# Reading a minibinder's interface with molybdopterin synthase

The target is a bacterial molybdopterin synthase catalytic subunit: MTEPVRIQAADFSQDEEIRALKASSKRMGGIATFLGCARDFSEGRSVSEISFDAYGSMALAEMNKLRSEAIERFKLLDARIVHRIGTVKGGDNIVFIAAGAEHRAAAFDGCRWMIDELKQRVPIWKKEITPQGDSWVTPHP

The starting design is a 79-residue minibinder: MSVLEKYIAYLREARAYLEGGEYAKAFEVLYKLGKEMEKNGPDDEEVQEFYKALFRALKRGDDKDRLLELVDKLEEAIQ

Co-folded model of the target and the binder:
């Protein structure tokens, strides 16, 4: 069985992640998922490829901490987080988050919280490759 | 140049970009620093905590004074 938190170049299977999540508890009344996908257009420009890189051990440690916090805060039964690194094209998978809880409200709240926190806290770098050039995606003006 | 000297040079470059309001360039320098630290260390917890704090502050769009404070703390922790 795969680790619940991973950073990897290889694609992942949503079905496998959901099966692994369900295997951890029979008490899940709700599972909420988020699938982040590469888009081929951003900020008014075509995007040919997207490259992700991570400060590997630091990023993994933060993702594990994030999962633990979500489970405690939202009373989740389990959660799984997988983020890809390397180069992807439009339509490719980037990130998958699944949150399992007894009831749907906690599952939705936990899943949403995890993706929002991941984007803010985890040192994963995104570079968009366009016909006009490459640029790092930053939140600052 | 030694590994430490290289890290300090990156941090001073980031400081200059932040002082000039060039936050995207400062963010790129932070990426380069992170790749070097991943490869060559240090694996020091205090260094990693200040690195993460700076990364998060840049992503949040914290004000310049807070960003500069974190650069200074990271530089101090590395030495």
């Amino acid at each position: 069985m795969t680790e619940p938190v991973r950073i990897q170049a290889a694609d992942f299977s949503q079905d496998e992640e959901i099966r692994a999540l369900k295997a951890s508890s029979k008490r899940m009344g709700g599972i909420a998922t988020f699938l982040g996908c590469a888009r081929d257009f951003s900020e008014g420009r075509s995007v040919s490829e997207i490259s992700f890189d991570a400060y590997g051990s630091m990023a993994l440690a933060e993702m594990n901490k994030l999962r633990s916090e979500a489970i405690e805060r939202f009373k989740l039964l389990d959660a799984r987080i997988v983020h890809r690194i390397g180069t992807v094209k439009g339509g490719d998978n980037i990130v998958f988050i699944a949150a399992g809880a007894e009831h749907r409200a906690a599952a939705f709240d936990g899943c949403r919280w995890m993706i929002d926190e991941l984007k803010q806290r985890v040192p994963i770098w995104k570079k968009e490759i366009t016909p006009q050039g490459d640029s790092w995606v930053t939140p600052h003006p | 140049m030694s590994v430490l000297e290289k890290y300090i040079a990156y941090l001073r470059e980031a400081r200059a970009y932040l002082e000039g309001g060039e936050y995207a360039k400062a963010f790129e320098v932070l990426y380069k620093l992170g790749k070097e630290m991943e490869k060559n260390g240090p694996d020091d917890e205090e260094v990693q905590e200040f690195y993460k704090a700076l990364f998060r502050a840049l992503k949040r769009g914290d004000d310049k004074d807070r960003l500069l404070e974190l650069v200074d703390k990271l530089e101090e922790a590395i030495q």

The binder's second and third helices lie across the site. There the target offers nonpolar surface at Tyr55, Met58, Pro123, Trp125 and Trp136, negative charges at Asp53 and Glu62, and a loop from Val137 to His140. All structures and binding outcomes here are computed predictions, with no measurements behind them.

Each step alters the best design so far, called the reference, and is compared with it. Substitutions carry forward only when the variant improves on the reference.

## The two contacting helices

Q: Binder Lys59 hydrogen-bonds to the target's Lys119 backbone and rests against its Pro139. With leucine in place of Lys59, is the design at least as good as the reference?

A: No, it is predicted to fall far short, and no reliable complex emerges. Leucine's side chain cannot donate a hydrogen bond, which may explain the loss.

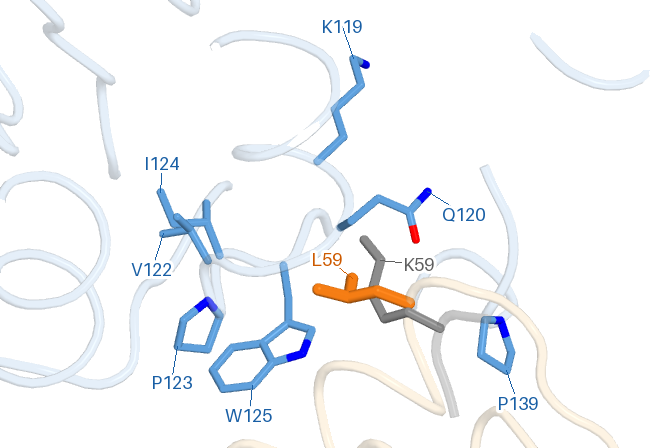
Leucine in place of Lys59, with the old side chain gray, the new one orange, and target residues including Lys119 and Pro139 blue. The close-ups each come from a single predicted structure, whose polar contacts are dashed; a bond that most other predictions lack is treated as absent in the text.

Q: Binder Tyr51 lies against target Tyr55 and Met58, while binder Leu58 grazes target Pro139 and His140. Does methionine in place of both Tyr51 and Leu58 make the binder less sticky?

A: Yes, far less sticky in the prediction, with no dependable placement. Flexible methionine may be a poor substitute for a flat ring, though either substitution could be responsible.

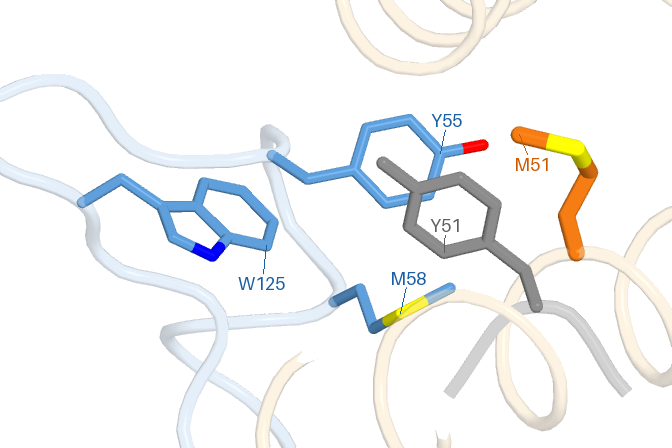
Methionine in place of Tyr51, with target Tyr55, Met58 and Trp125.

Q: Binder Tyr31 contacts target Asp53, Trp125 and Trp136; Met37 meets target Tyr55; and Lys52 meets target Met58 and Glu62. Do lysine in place of Tyr31, phenylalanine in place of Met37 and threonine in place of Lys52 strengthen the hold?

A: No, predicted binding gets much weaker, and the binder's position becomes uncertain. Removing an aromatic contact and a salt bridge together is a plausible cause.

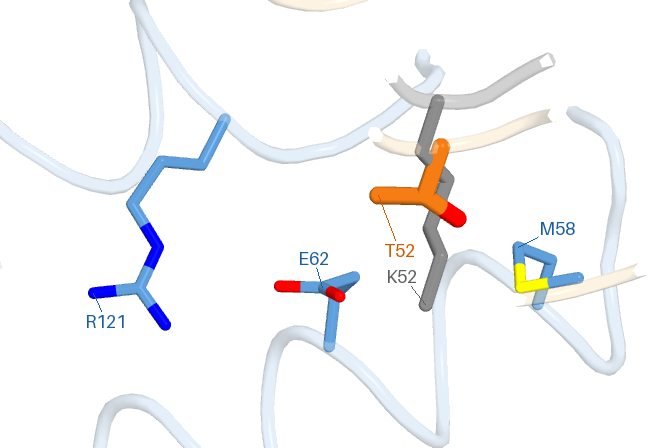
Threonine in place of Lys52, with target Met58, Glu62 and Arg121.

Q: Binder Ala24 brushes target Thr138, while Glu38 leans on target Tyr55 and hydrogen-bonds to the target's Gly56 backbone. Does threonine in place of both Ala24 and Glu38 keep up with the reference?

A: No, the prediction puts it far behind, without a trustworthy complex. Threonine branches close to the backbone and suits helices poorly, so two may unsettle the second helix.

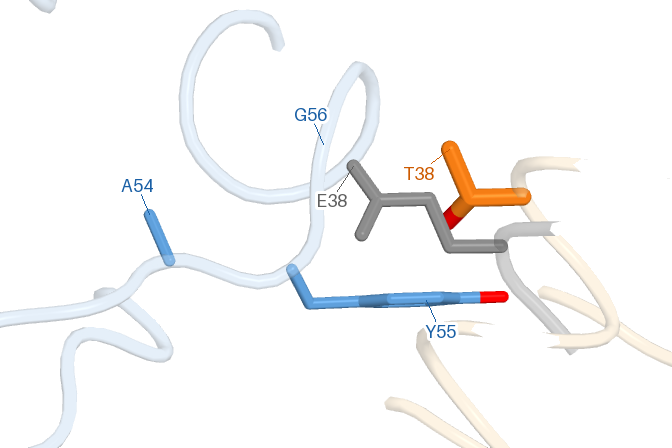
Threonine in place of Glu38, with target Ala54, Tyr55 and Gly56.

## Around target Tyr55

Q: Binder Gly34 skims target Tyr55, Met37 presses against it, and Gly61 just reaches target His140. Is the binder less sticky with isoleucine in place of Gly34, valine in place of Met37 and histidine in place of Gly61?

A: Yes, its computed stickiness drops sharply, leaving no clear binding arrangement. Isoleucine might crowd target Tyr55, but the three effects cannot be separated.

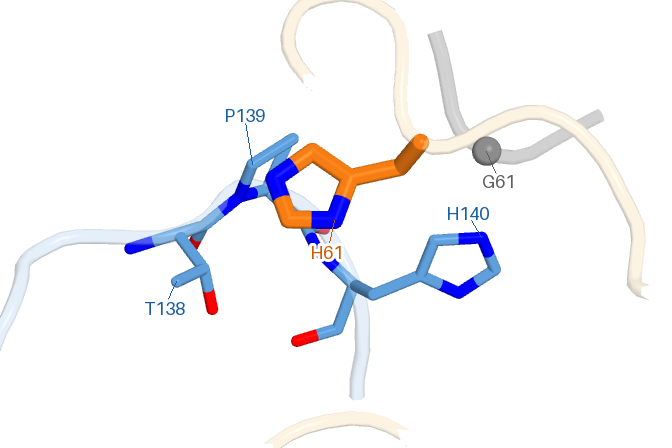
Histidine in place of Gly61, overlaid on the earlier design's pose, with target Thr138, Pro139 and His140.

Q: Pro42, in a binder loop, makes only glancing contact with target Tyr55. Does glutamate in place of Pro42 strengthen the hold?

A: Yes, predicted binding strengthens, and this variant becomes the reference. The backbone of Glu42 hydrogen-bonds to target Tyr55. Proline restricts the backbone and lacks an amide hydrogen, so its removal may matter more than the added charge.

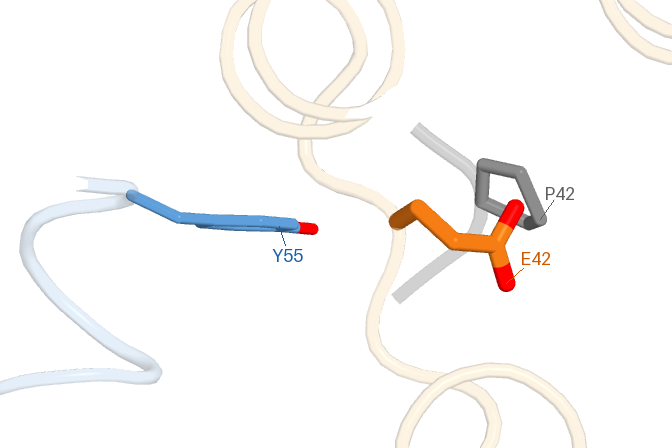
Glutamate in place of Pro42, with target Tyr55.

## The nonpolar center and its charged borders

Q: Binder Phe55 sits against target Val122, Pro123 and Trp125. Does serine in place of Phe55 clear the bar set by the reference?

A: No, it misses by a wide predicted margin. Ser55 only grazes target Pro123. Binder Tyr51 replaces Leu30 against target Trp125, and Lys59 shifts its hydrogen bond to the target's Val122 backbone. Small, polar serine probably leaves this greasy patch poorly covered.

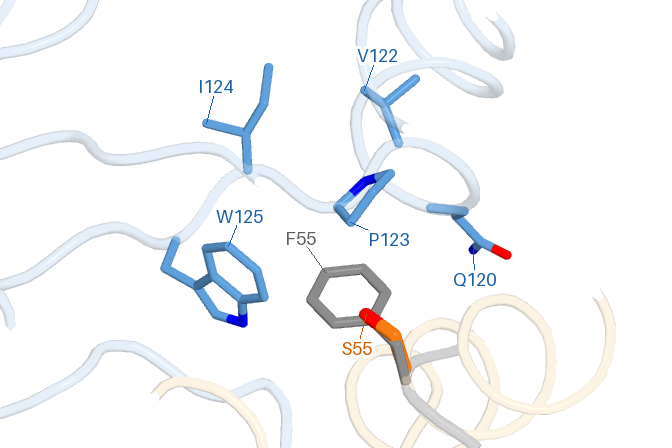
Serine in place of Phe55, with target Val122, Pro123 and Trp125.

Q: Binder Tyr23 has no persistent target contact in the reference; Lys52 touches target Met58 and forms a salt bridge with target Glu62, near the target's positive Lys65. Do lysine in place of Tyr23 and methionine in place of Lys52 reduce stickiness?

A: No, predicted stickiness is about equal, so the reference stays. Lys23 finds no steady partner, Met52 lies against target Met58 and Pro123, and binder Tyr51 replaces Leu30 at target Trp125. Nonpolar contact and less repulsion may offset the lost salt bridge.

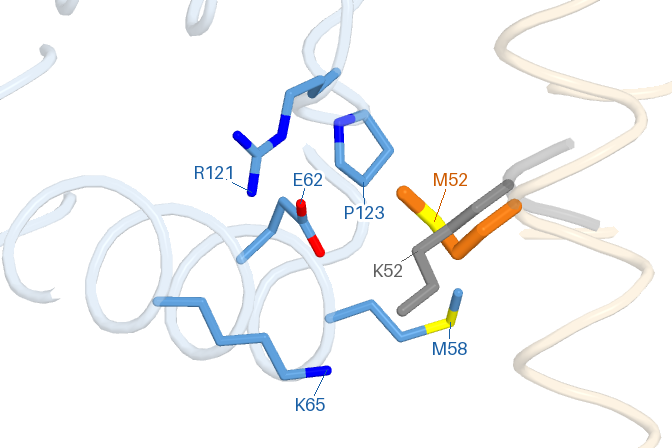
Methionine in place of Lys52, with target Met58, Glu62, Lys65 and Pro123.

Q: Binder Tyr31 hydrogen-bonds to target Asp53 and touches target Trp125 and Trp136, while Glu38 engages target Tyr55 and Gly56. Do asparagine in place of Tyr31 and phenylalanine in place of Glu38 tighten the grip?

A: No, the modelled grip is far weaker, and no convincing complex appears. Losing a ring at one position and a hydrogen-bond acceptor at the other could both contribute.

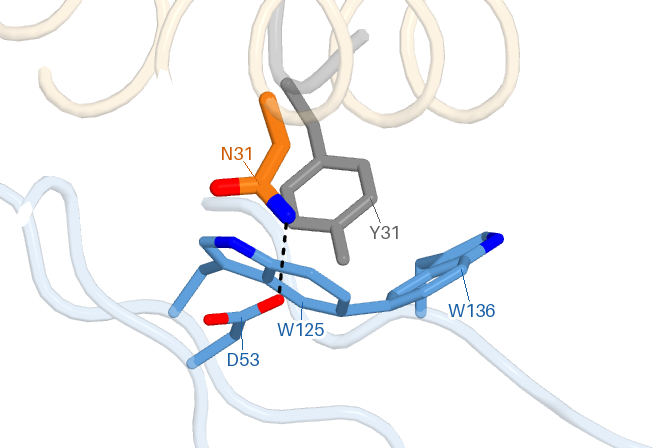
Asparagine in place of Tyr31, with target Asp53, Trp125 and Trp136.

Q: Binder Tyr23 lacks a steady partner, whereas Tyr31 spans target Asp53 and both tryptophans. With glutamine in place of Tyr23 and valine in place of Tyr31, does the design match the reference?

A: No, it is predicted to fall short. Gln23 stays unengaged, and Val31 keeps the tryptophan contacts but loses target Asp53. Binder Lys35 replaces Leu30 against target Trp125. Nonpolar contact seems to do only part of the tyrosine's job.

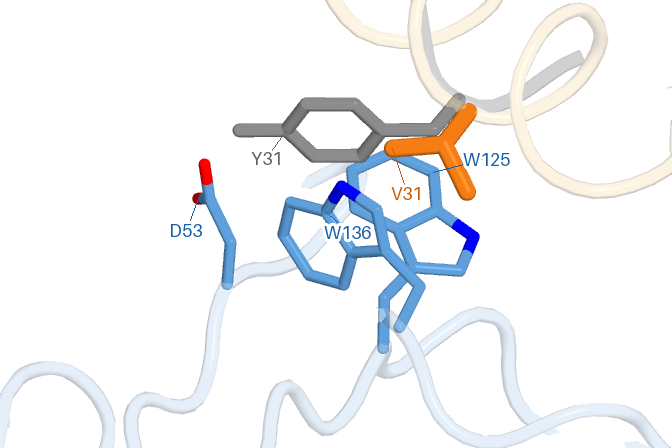
Valine in place of Tyr31, with target Asp53, Trp125 and Trp136.

Q: Binder Arg56 pairs with target Glu62 and hydrogen-bonds to the target's Arg121 backbone; Met37 touches target Tyr55, and Tyr23 nothing consistently. Is the binder less sticky with threonine in place of Tyr23, serine in place of Met37 and tyrosine in place of Arg56?

A: Yes, much less by prediction, and its placement is unresolved. It may suffer from losing nonpolar contact on one helix and a salt bridge on the other.

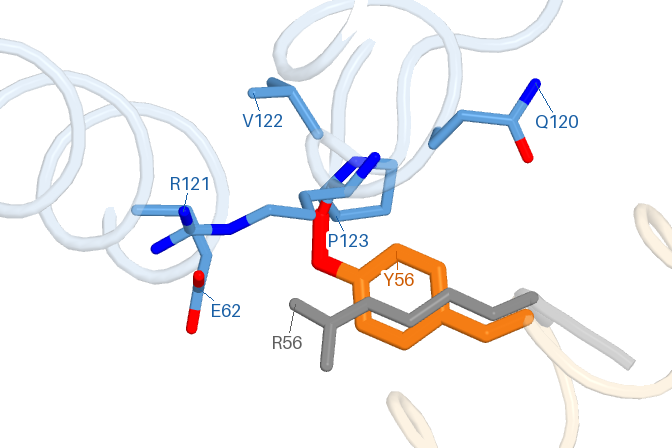
Tyrosine in place of Arg56, with target Glu62, Gln120 and Arg121.

Q: Binder Glu28 rests on target Trp136. Does lysine in place of Glu28 strengthen the hold?

A: No, computed binding gets much weaker. Lys28 still rests on that tryptophan, so the contacts do not explain why this charge reversal costs so much.

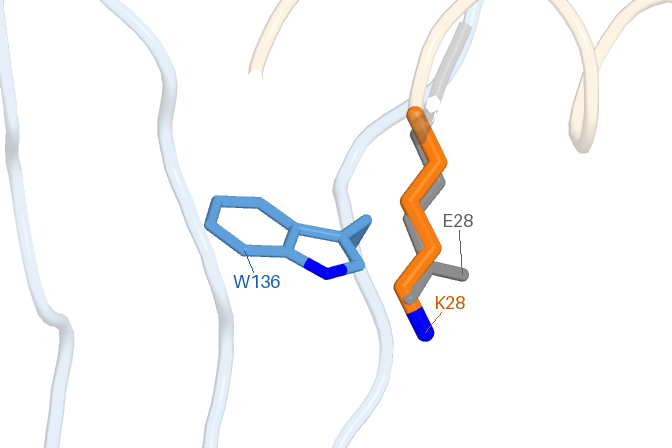
Lysine in place of Glu28, with target Trp136.

## The flanks and the helices behind them

Q: Binder Glu38 hydrogen-bonds to the target's Gly56 backbone, Arg60 skims target Gln120 and Pro139, and Leu67 has no regular target contact. Do tryptophan in place of Glu38, histidine in place of Arg60 and glutamine in place of Leu67 meet the reference's standard?

A: No, the prediction falls below it. Trp38 touches target Tyr55 and Gly56 without the hydrogen bond, His60 bonds to the target's Gln120 backbone, and binder Tyr51 replaces Leu30 at target Trp125. The lost bond may outweigh the new one.

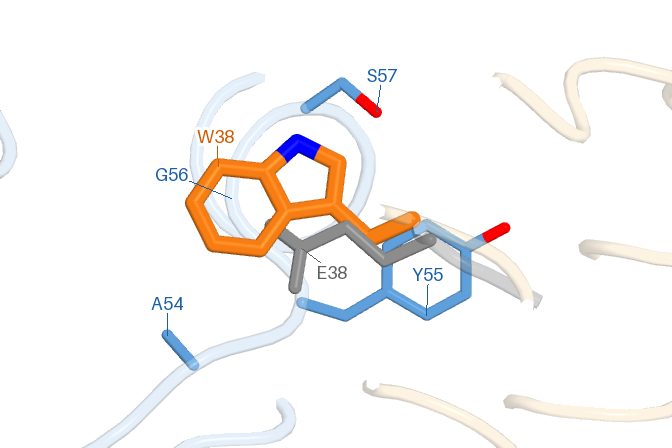
Tryptophan in place of Glu38, with target Tyr55, Gly56 and Ser57.

Q: Lys6 and Arg12, on the binder's first helix, make no lasting target contact; Tyr51 meets target Tyr55 and Met58. Do arginine in place of Lys6, asparagine in place of Arg12 and phenylalanine in place of Tyr51 reduce stickiness?

A: Yes, predicted stickiness falls steeply, with no credible complex to inspect. Phenylalanine keeps the ring, and asparagine may destabilize the first helix, but this step isolates no cause.

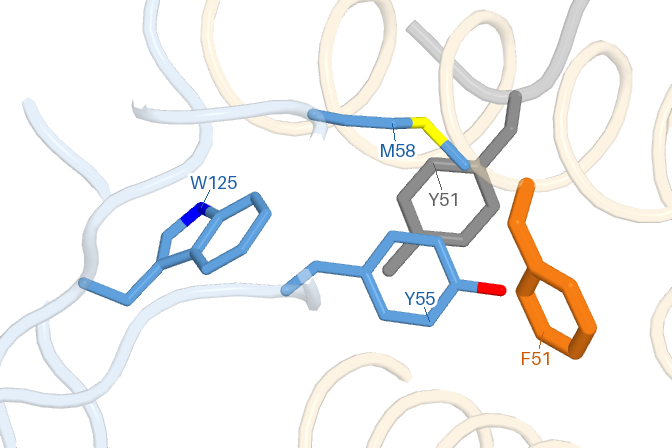
Phenylalanine in place of Tyr51, with target Tyr55, Met58 and Trp125.

Q: Binder Phe27 contacts target Trp125 and Thr138, Gln48 meets target Met58, and Arg56 engages target Glu62 and Arg121. Do isoleucine in place of Phe27, asparagine in place of Gln48 and glutamine in place of Arg56 strengthen binding?

A: No, it is predicted to weaken greatly, and the binder finds no definite position. All three side chains get shorter and may no longer reach their partners.

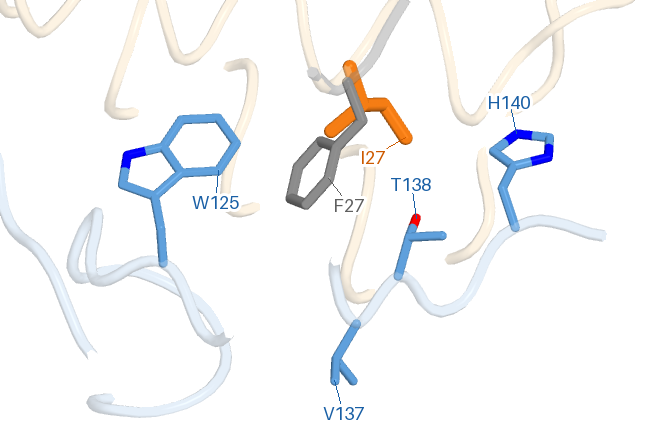
Isoleucine in place of Phe27, overlaid on the earlier design's pose, with target Trp125, Val137 and Thr138.

Q: Ala14, on the binder's first helix, has no steady contact with the target. Is isoleucine in place of Ala14 at least as good as the reference?

A: Yes, it surpasses the reference in the prediction and takes over that role. Ile14 also stays off the target. Binder Ala24 now settles against target Thr138, Tyr51 replaces Leu30 at target Trp125, and Lys52 loses its close packing with target Glu62. The larger side chain may adjust how the binder's helices fit together.

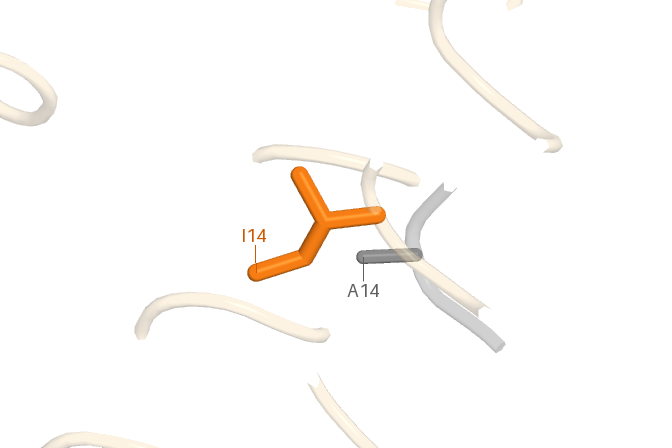
Isoleucine in place of Ala14, with no target residue near enough to be drawn.

## The target backbone at Val137 and Gly56

Q: Binder Phe27 now touches target Trp125, Thr138 and Pro139. Does tryptophan in place of Phe27 make the binder less sticky?

A: No, it is predicted to be about equally sticky, and the reference stays. Trp27 keeps those contacts and hydrogen-bonds to the target's Val137 backbone. A new hydrogen bond can bring little gain, perhaps because both partners give up bonds to water.

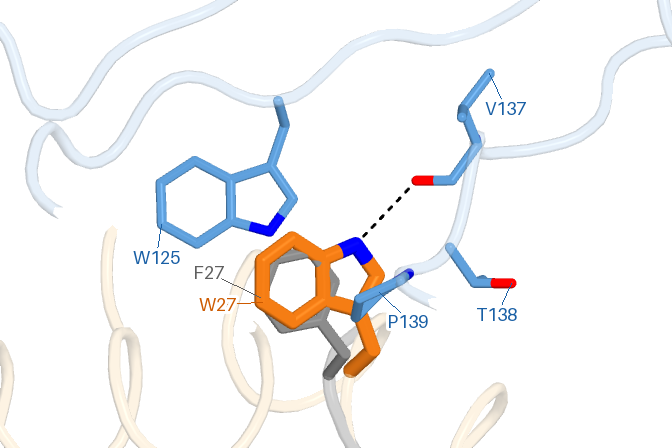
Tryptophan in place of Phe27, with target Trp125, Val137, Thr138 and Pro139.

Q: Binder Ala24 meets target Thr138, Phe27 lies against target Trp125, Thr138 and Pro139, and Leu58 grazes that proline. Do serine in place of Ala24, tryptophan in place of Phe27 and phenylalanine in place of Leu58 strengthen the hold?

A: Yes, the computed hold strengthens, and all three enter the reference. Trp27 bonds to the target's Val137 backbone but eases off target Thr138, which Ser24 only brushes. Phe58 grazes target Pro139, and Lys52 again lies against target Glu62. Since tryptophan alone makes little difference, the gain seems to need one or both companions, though the contacts do not show why.

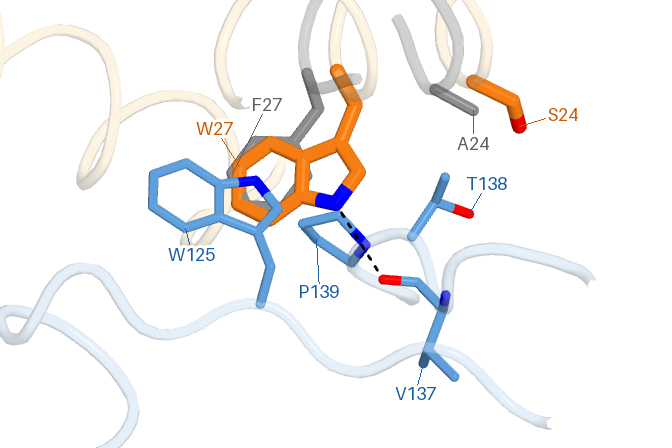
Tryptophan in place of Phe27 and serine in place of Ala24, with target Trp125, Val137, Thr138 and Pro139.

Q: Binder Glu38 touches target Tyr55 and bonds to the target's Gly56 backbone; Tyr51 contacts target Tyr55, Met58 and Trp125. Do aspartate in place of Glu38 and phenylalanine in place of Tyr51 clear the reference's bar?

A: Yes, the variant is predicted to surpass it, and both substitutions carry forward. Asp38 keeps the old contacts and adds hydrogen bonds to the backbone and side chain of target Ser57, while Phe51 retains the tyrosine's partners. The shorter acid may fit the start of this target helix better, though neither substitution is tested alone.

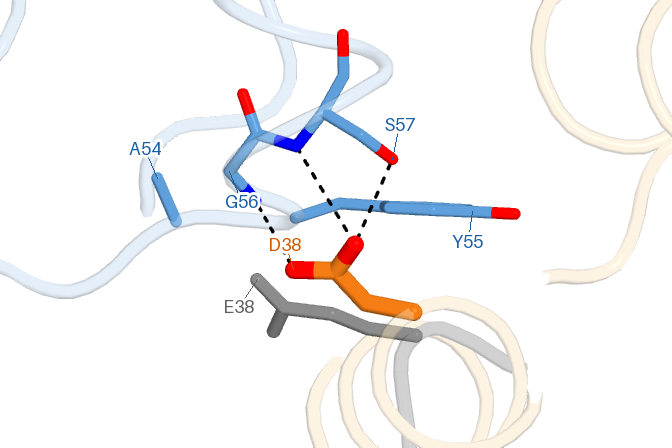
Aspartate in place of Glu38, with target Tyr55, Gly56 and Ser57.

## The whole interface

The best design overall, predicted to be far better than the start, is: MSVLEKYIAYLREIRAYLEGGEYSKAWEVLYKLGKEMDKNGEDDEEVQEFFKALFRAFKRGDDKDRLLELVDKLEEAIQ

It carries isoleucine in place of Ala14, serine in place of Ala24, tryptophan in place of Phe27, aspartate in place of Glu38, glutamate in place of Pro42, and phenylalanine in place of both Tyr51 and Leu58.

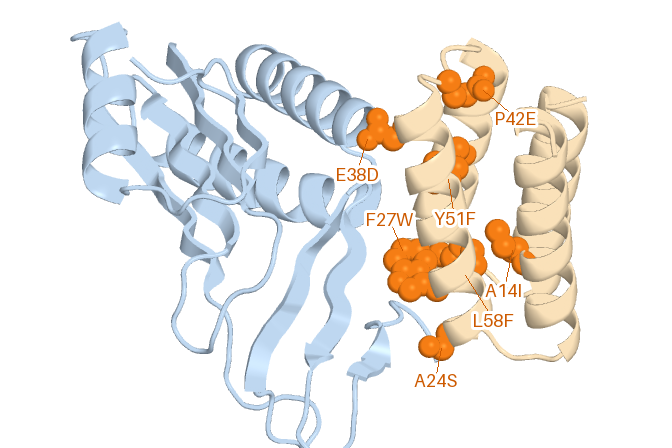
The final complex, with the target pale blue, the binder pale orange and the side chains that differ from the start as orange spheres.

The predictions favor aromatic rings at binder positions 27, 31, 51 and 55, gathered around target Trp125. Position 27 accepts phenylalanine or tryptophan, and 51 tyrosine or, in the final setting, phenylalanine. Tyr31 also supplies a hydrogen bond to target Asp53, while Phe55 covers target Val122 and Pro123.

Around that center, they favor hydrogen bonds: binder Asp38 to target Gly56 and Ser57, Lys59 to the target's Lys119 backbone, and the backbone of Glu42 to target Tyr55. Binder positions 23 and 52 appear more tolerant. Ile14 is favored without touching the target, and Ser24 and Phe58 are supported only as a group with Trp27.

The clearest things to avoid in the binder are serine at 55, leucine at 59 and lysine at 28, each sharply disfavored on its own. With less certainty, because those substitutions come in groups, the predictions also discourage removing the other central rings, giving up the acid at 38, or replacing Met37 or Arg56.